The target was the nucleotidyl transferase AbiEii toxin (Type IV TA system) from Streptomyces, possibly a single domain of it.

Target sequence: MNLTDLHRRLLADVLTVGGPYPLVLTGGYAVQAHGLVDRLSQDLDVATENPERMENIAATVRTGLVLSLEDVVGTKVRALADRGLARDLIDVRAAADRWSHAELETLGRRHARDTFDLDDLQARLTSIDWIDDAEFAAYGLDEESTAELRRWAQSWADDITERLHELEVDDDI

Starting antibody Fv, with heavy (HC) and light (LC) chains each numbered sequentially: VH: EVQLVESGGGLVQPGGSLRLSCAASGFTSDDDHMHWVRQAPGKGLEWVASISLKYGSTYYADSVKGRFTISADTSKNTAYLQMNSLRAEDTAVYYCARTDWALGVALAYWGQGTLVTVSS VL: DIQMTQSPSSLSASVGDRVTITCRASQSIEVLLAWYQQKPGKAPKLLIYSVSRLQSGVPSRFSGSRSGTDFTLTISSLQPEDFATYYCQQSRNKLLTFGQGTKVEIK

The predicted pose of the binder on its target:
């Protein structure tokens, strides 16, 4: 594998990892991905034309791209728990097709400084009923998309309640 | 400093009308809701009405629907409660209260209250 | 329409006592439950929001907890300034409801 083939694979990996998601979610990913590819390309000025080393570099970059996207999603989950604004709900909803409720919670907690609390997240998810449809409409959501977002938030809040209830309410044990 | 100050309470005959005002100062966000909560003499707290300050959506307790109207004038930082067709059971101290969205949907701030007496 | 059933309606306690007040929702309200303190002739004051979060300036002897639709306010060591009436309140569905109140009196 030559240097040109490595750059093609790195670009393909950037598009594969980040490409399914809306620009509103992926803006931070795109900046991080570009920086990662640039740093690696500079390091390749000293790399050998060894095909095995090139394959290891490509694998390392793909792992880094996946971690960068997960970090962005985690930041969005923390913002939802901390602020609970219409934008925060919309941004996290965009990730929910790929990450389960539990996975989103794990991503939110991964780099938290001990401030991510599931009770705070649950409070924000259930508070969506206090956000007017007009606020979601300002972000371009129609009535059907807004109703789906509200059902999605409630489903996540219900799941949190069930998991916390199963773990914490067993006084007979 | 955050403040809520109610005014407009007084004595009124059954079937009469009264308008309460709640002047707000020191708030920096319009994501909040304003509420009216009343307390009859010797009784507990009863929610009456709410308004979204940003979008103007209104909500009412069944006991006041059709008789009371909540409104807000954001240029004056003031919420209002127009009370029509008053009944003796509307006699109460009326508080205005406000959320702070950073603290969720709890009633974070309260005024001092204004007394409404409905009596012949 | 979500009813909040608060108990007891009153209690007598001494300074230093542990006091527990309970509130039960007629249906799920998730964590959208607040506690208020009211002294005679004064407006209510927010103590706890979202079940367990203390409002700024509230002493750490106050705590809140949840078990399903049952909610508890605990005062770990009652102080003279804690003699008051306490209310729970749900905000799940914009049609807010309060518990009936619990009057904490000096023994």
């Amino acid at each position: 594998m030559n240097l040109t083939d490595l750059h093609r694979r790195l670009l393909a990996d950037v598009l594969t990892v980040g490409g399914p998601y809306p620009l509103v979610l992926t803006g931070g990913y795109a900046v991080q991905a570009h920086g990662l590819v640039d740093r690696l390309s500079q390091d390749l000025d000293v790399a050998t034309e060894n095909p095995e080393r090139m394959e290891n570099i490509a694998a390392t970059v793909r792992t880094g791209l996946v971690l960068s996207l997960e970090d962005v999603v985690g930041t969005k989950v923390r913002a939802l728990a901390d602020r609970g604004l219409a934008r925060d709900l919309i941004d996290v909803r965009a990730a929910a097709d790929r990450w389960s409720h539990a996975e989103l919670e794990t991503l939110g907690r991964r780099h938290a400084r001990d401030t991510f609390d599931l009770d705070d997240l649950q409070a924000r998810l259930t508070s969506i009923d206090w956000i007017d449809d007009a606020e979601f409409a300002a972000y371009g959501l129609d009535e059907e998309s807004t109703a789906e977002l509200r059902r999605w938030a409630q489903s996540w809040a219900d799941d949190i309640t069930e998991r916390l209830h199963e773990l914490e309410v067993d006084d007979d044990i | 400093e955050v403040q809520l100050v109610e005014s407009g309470g007084g004595l009124v005959q059954p079937g009469g009308s009264l308008r309460l005002s709640c002047a707000a100062s020191g708030f920096t966000s319009d994501d909040d809701h304003m509420h009216w909560v009343r307390q009859a003499p010797g009784k507990g707290l009863e929610w009456v009405a709410s308004i979204s300050l940003k979008y103007g959506s209104t909500y009412y307790a069944d006991s006041v629907k059709g008789r009371f109207t909540i409104s807000a004038d954001t240029s004056k930082n003031t919420a209002y409660l127009q009370m029509n067709s008053l009944r003796a059971e509307d006699t109460a101290v009326y508080y205005c209260a406000r959320t702070d969205w950073a603290l969720g949907v709890a009633l974070a701030y309260w005024g001092q209250g204004t007394l409404v007496t409905v009596s012949s | 329409d979500i009813q909040m059933t608060q108990s007891p309606s009153s209690l007598s306690a001494s300074v230093g006592d542990r006091v527990t007040i309970t509130c039960r929702a007629s249906q799920s309200i998730e964590v959208l439950l607040a506690w208020y303190q009211q002294k005679p002739g004064k407006a209510p004051k927010l103590l706890i929001y979202s079940v367990s979060r203390l409002q700024s300036g509230v002493p750490s002897r106050f705590s809140g907890s949840r078990s399903g639709t049952d909610f508890t306010l605990t005062i770990s060591s009652l102080q003279p300034e804690d003699f008051a009436t306490y209310y729970c309140q749900q905000s799940r569905n914009k049609l807010l409801t309060f518990g009936q109140g619990t009057k904490v009196e000096i023994k």

All structures and effects described here came from computational prediction, and none was confirmed by experiment.

Trial 1 combined S57A and Y59D in HC CDR2, and predicted binding was reduced. HC Ser57 had hydrogen bonded to Asp132 in a target loop, which alanine could not do. HC Tyr59 had only grazed Asp132, and its replacement made no stable contact. The lost hydrogen bond or the added negative charge could have been responsible.

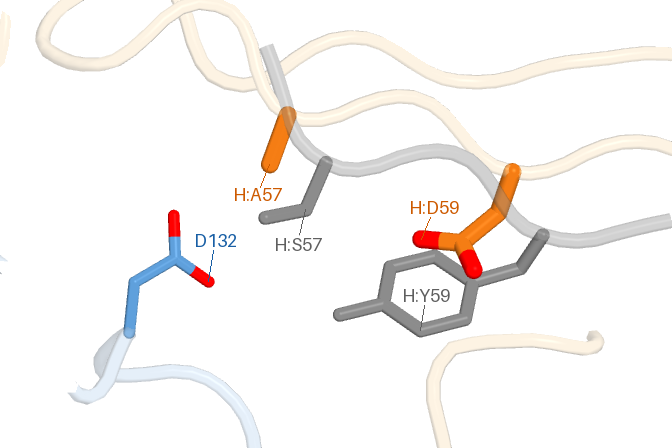
HC S57A and Y59D near Asp132, with old side chains in gray, new ones in orange and target residues in blue. The close-ups each come from a single predicted structure, whose polar contacts are dashed; only those that persist from model to model count as bonds in the text.

Trial 2 paired HC S52N in CDR2 with HC G104F in CDR3, and was predicted to bind better. Asparagine kept serine's hydrogen bond to target Asp132. Where glycine had hardly reached target Arg124, phenylalanine lay against Asp120, Ala123 and Arg124 along a helix. That added packing seemed the likelier cause, though neither substitution was tested alone. Both were carried forward.

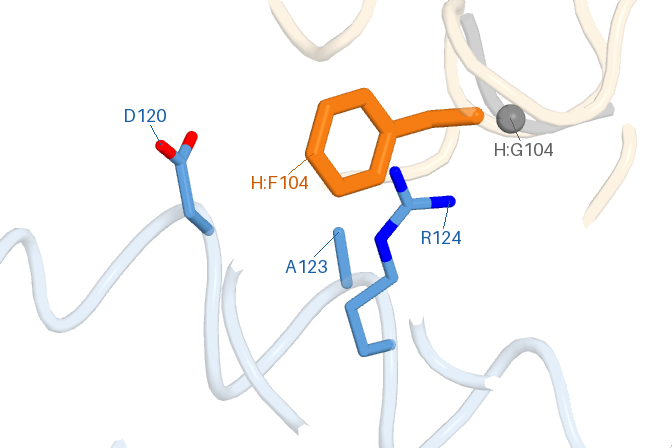
HC G104F with target Asp120, Ala123 and Arg124.

In trial 3, LC L32N in CDR1 and LC R92Y in CDR3 gave much lower predicted affinity than the best design so far. LC Leu32 had rested on target Ala123 and Thr126, whereas asparagine hydrogen bonded to Thr126. LC Arg92 had packed against Thr126, formed a salt bridge with Asp129 and hydrogen bonded to Gln154. Tyrosine only brushed the target.

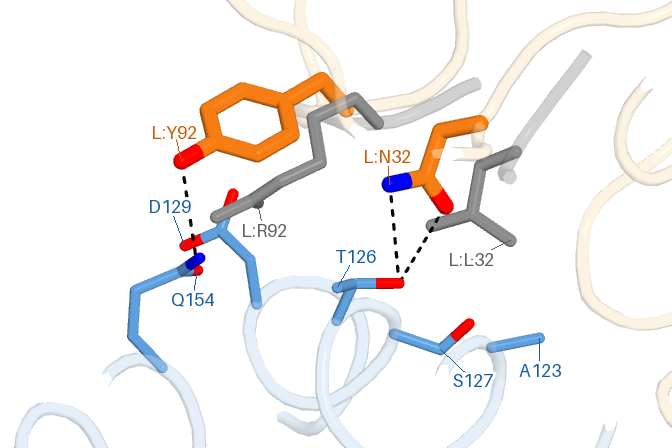
LC R92Y and L32N with target Ala123, Thr126, Ser127, Asp129 and Gln154.

With HC N52R and LC K94D in trial 4, predicted binding was sharply reduced. HC Asn52 had hydrogen bonded to target Asp132. LC Lys94, in CDR3, had formed a salt bridge with that same aspartate, leaned on Trp130 and hydrogen bonded to the Asp129 backbone. The variant could not be placed reliably on the target, so charge repulsion from aspartate and crowding by arginine remained guesses.

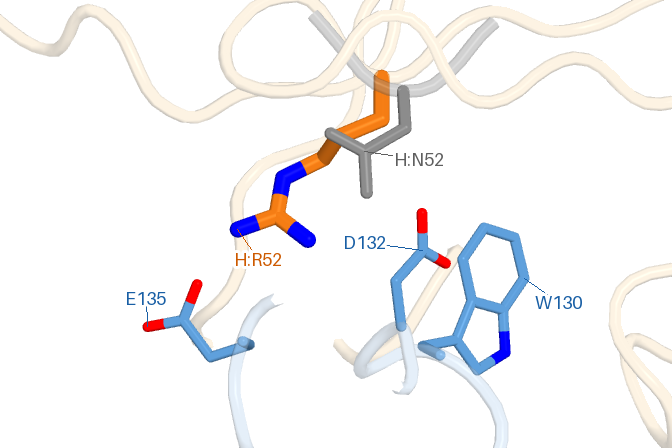
HC N52R, laid onto the earlier design's pose, with target Trp130, Asp132 and Glu135.

Trial 5, LC L32Q alone, was predicted to bind worse. Glutamine traded leucine's packing for hydrogen bonds to target Thr126, Ser127 and the Ala123 backbone. Polar groups must shed water to be buried, so new hydrogen bonds need not pay off. Consistent with trial 3, this patch of helix appeared to prefer a nonpolar partner.

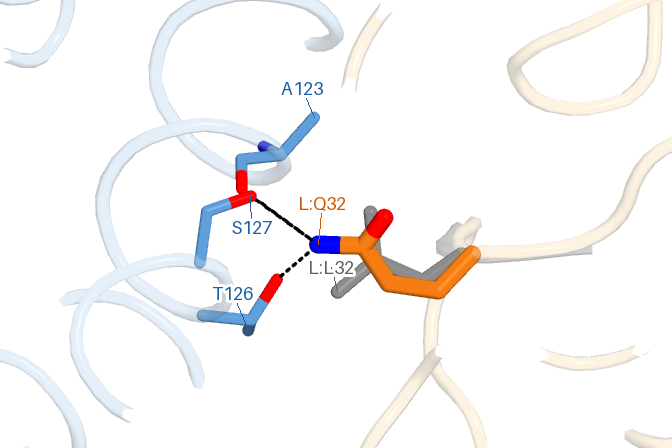
LC L32Q with target Ala123, Thr126 and Ser127.

For trial 6, HC S57V with LC R92Y, predicted affinity was far lower. Valine sat against target Asp132 without serine's hydrogen bond, and tyrosine again gave up arginine's links to Asp129 and Gln154. Two large drops now shared R92Y, which cast suspicion on it without isolating it.

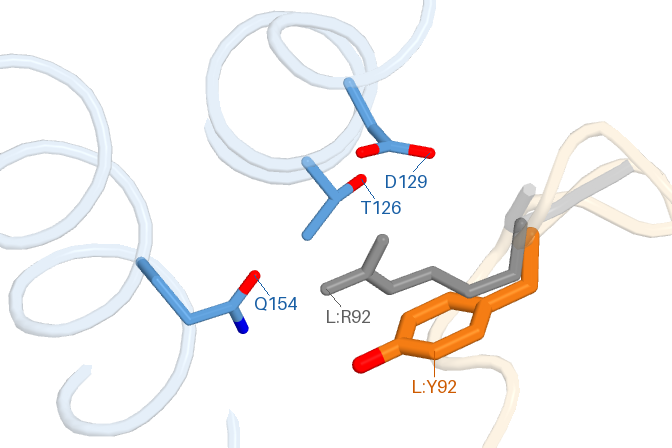
LC R92Y with target Thr126, Asp129 and Gln154.

Trial 7 made V105P in HC CDR3, a substitution expected to reduce affinity. Proline packed against target Trp130 as valine had, while the salt bridge from HC Lys54 to target Glu135 disappeared. The local contacts did not explain the drop, though proline may have constrained the loop unfavorably.

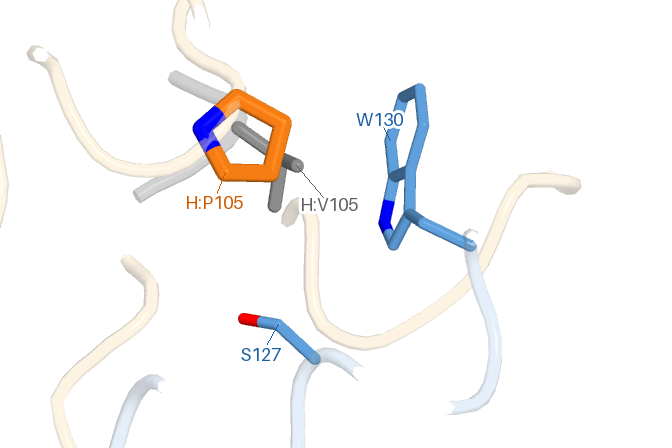
HC V105P with target Ser127 and Trp130.

Trial 8 introduced HC D31Y in CDR1 and HC T99K in CDR3, and the pair was predicted to bind worse. Tyrosine removed a like charge near target Glu135, hydrogen bonded to it and packed against both it and Leu85. Lysine retained threonine's contact with target Trp130. These contacts looked favorable and left the result unexplained, although burying lysine's charge might have been costly.

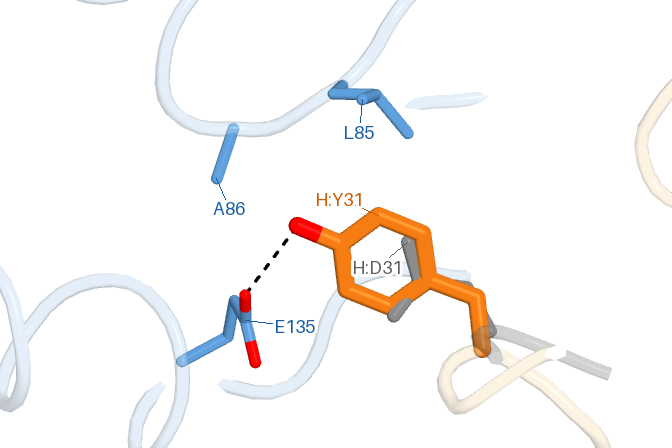
HC D31Y with target Leu85, Ala86 and Glu135.

Predicted binding was greatly reduced by LC K94Y in trial 9. Tyrosine made only glancing contact with target Asp129 and Trp130, losing lysine's backbone hydrogen bond, its packing and its salt bridge to Asp132. As in trial 4, the site seemed to need a flexible chain that could run past the tryptophan and end in a positive charge.

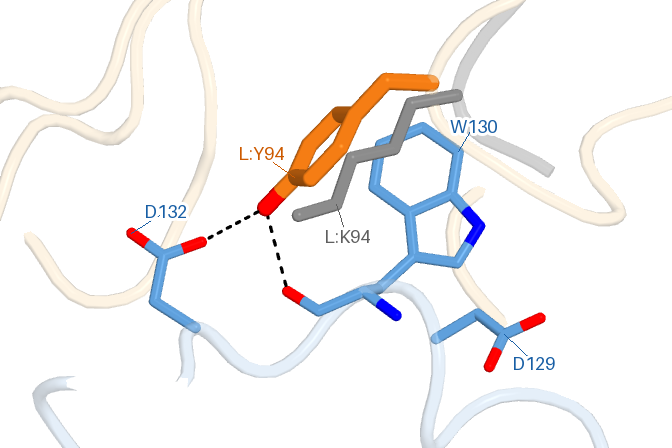
LC K94Y with target Asp129, Trp130 and Asp132.

Trial 10 tried E30Q in LC CDR1, and predicted binding was essentially unchanged. Glutamate had packed against target Gln122 and Thr126 and hydrogen bonded to Gln154, close to the like charge of Asp158. Glutamine stayed on Thr126 and hydrogen bonded to Gln122 and Thr161 instead. Removing the charge was apparently not enough to help.

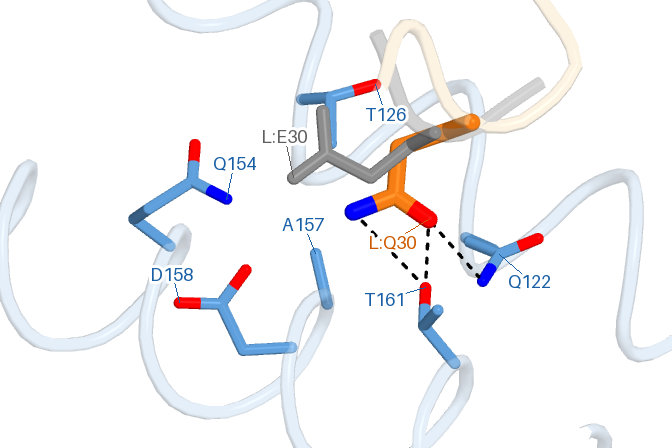
LC E30Q with target Gln122, Thr126, Gln154, Ala157, Asp158 and Thr161.

HC V105Q, in trial 11, was expected to enhance affinity. Glutamine preserved valine's packing against target Trp130 and added a hydrogen bond to Ser127, one helical turn away. Unlike L32Q, it gained a polar contact without surrendering a nonpolar one, which probably explained the benefit. The bridge from HC Lys54 to target Glu135 was lost here too, suggesting that it mattered little. This became the best design so far.

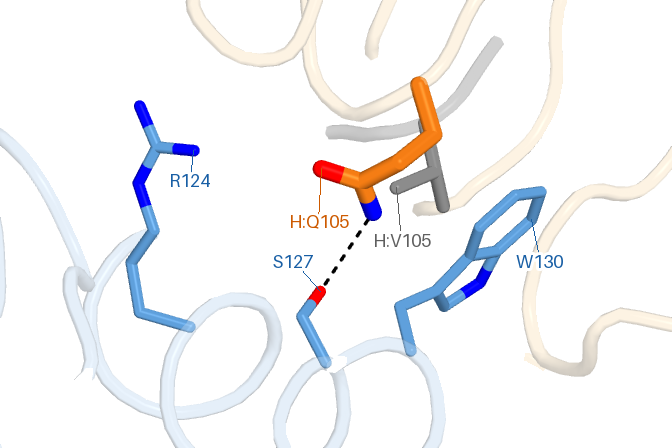
HC V105Q with target Arg124, Ser127 and Trp130.

Trial 12, HC N52Y, left predicted affinity about level. The longer side chain exchanged a hydrogen bond to target Asp132 for one to Glu135. HC Lys54 regained its salt bridge, while LC Lys94 lost its hydrogen bond to the target Asp129 backbone. The gains and losses may have canceled.

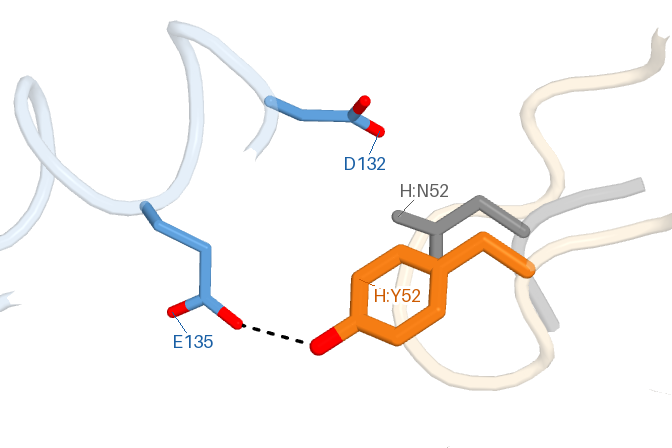
HC N52Y with target Asp132 and Glu135.

In trial 13, LC R92N was predicted to bind worse. Asparagine only skimmed target Thr126 and Trp130, and arginine's bonds to Asp129 and Gln154 were gone. This single substitution supported the suspicion from trials 3 and 6 that arginine's reach and charge mattered here.

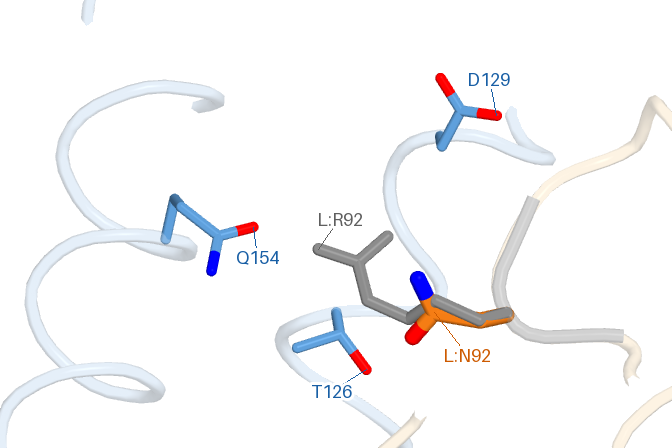
LC R92N with target Thr126, Asp129 and Gln154.

Predicted binding was little changed by HC S57T in trial 14. Threonine kept the hydroxyl and its hydrogen bond to target Asp132. Alanine and valine had both lacked that group, so the result fit a preference for a hydroxyl, although those earlier trials had each included a second substitution.

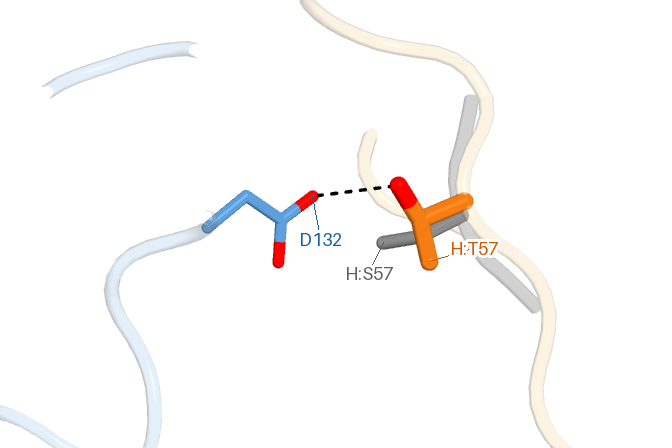
HC S57T with target Asp132.

Trial 15 made LC E30Y, and predicted affinity was higher. Tyrosine packed against target Gln122 and Thr126, as glutamate had, and hydrogen bonded to Gln154. Nearby, LC Arg92 gained a hydrogen bond to the target Thr126 backbone, while LC Arg53 lost a salt bridge to target Asp117. Since glutamine had made no difference, the broad ring probably contributed more than charge removal did. The substitution was kept.

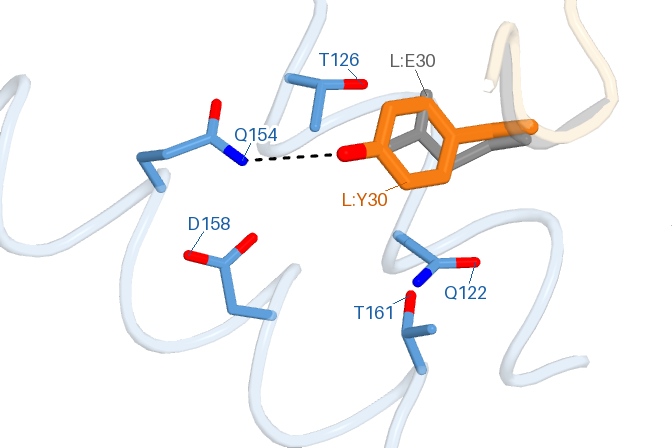
LC E30Y with target Gln122, Thr126, Gln154, Asp158 and Thr161.

With HC Y59K in trial 16, predicted binding was about the same. HC Tyr59 had by then formed a hydrogen bond to target Asp132, whereas lysine found no lasting partner. That bond seemed dispensable, perhaps because other binder residues already engaged the aspartate.

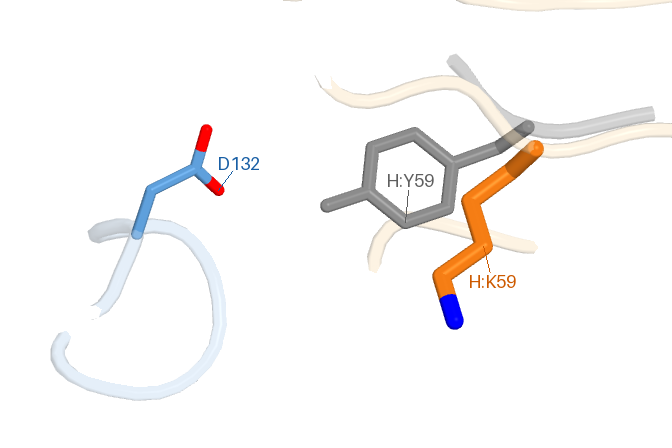
HC Y59K with target Asp132.

Trial 17 placed N93D in LC CDR3, with no appreciable change in predicted affinity. Asparagine and aspartate both made only marginal contact with target Trp130. Despite lying between two sensitive basic residues, this side chain appeared to contribute little to the interface.

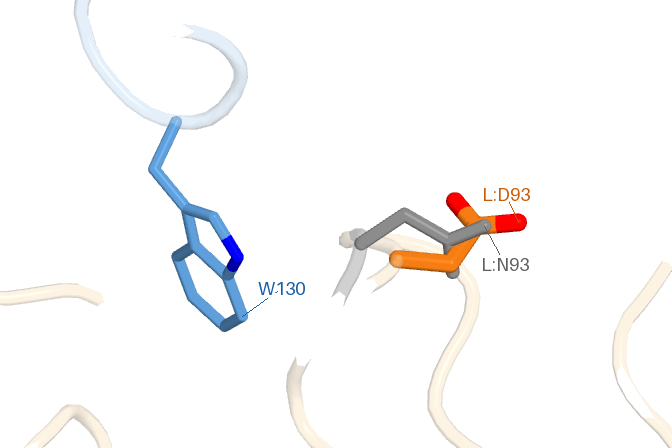
LC N93D with target Trp130.

The best design overall came from trial 15 and carried HC S52N, G104F and V105Q plus LC E30Y. It was predicted to bind far better than the starting antibody, with a confidently modelled interface.

Final sequence: VH: EVQLVESGGGLVQPGGSLRLSCAASGFTSDDDHMHWVRQAPGKGLEWVASINLKYGSTYYADSVKGRFTISADTSKNTAYLQMNSLRAEDTAVYYCARTDWALFQALAYWGQGTLVTVSS VL: DIQMTQSPSSLSASVGDRVTITCRASQSIYVLLAWYQQKPGKAPKLLIYSVSRLQSGVPSRFSGSRSGTDFTLTISSLQPEDFATYYCQQSRNKLLTFGQGTKVEIK

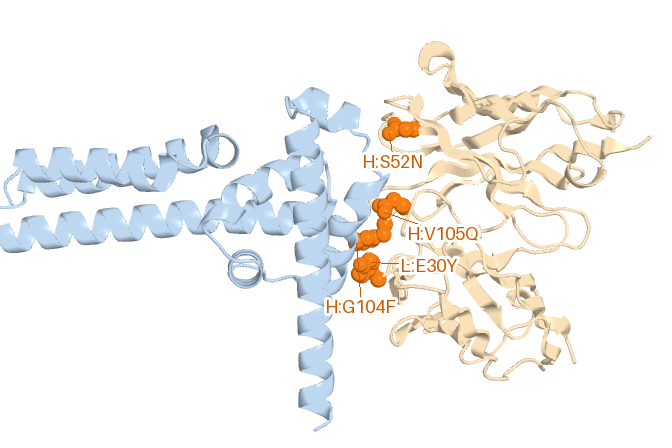
The final complex, with the target in pale blue, the binder in pale orange and side chains that differ from the start as orange spheres.

Overall, the predictions favored a binder that enclosed target Trp130 and covered the helix leading up to it. HC His33, His35, Thr99, Trp101 and Gln105 and LC Lys94 and Leu96 surrounded the tryptophan, though several of these were never varied. Along the helix, the favored side chains were aromatic at HC 104 and LC 30, leucine at LC 32, and glutamine at HC 105, where it could both pack and reach target Ser127.

For the target's acidic Asp129 and Asp132, the predictions favored long, positive side chains, namely LC Arg92 and Lys94, probably helped by a small hydroxyl residue at HC 57. HC 52, HC 59 and LC 93 tolerated some variation. The changes to avoid were removing either of those two positive charges, putting an amide in place of LC Leu32, and introducing proline at HC 105.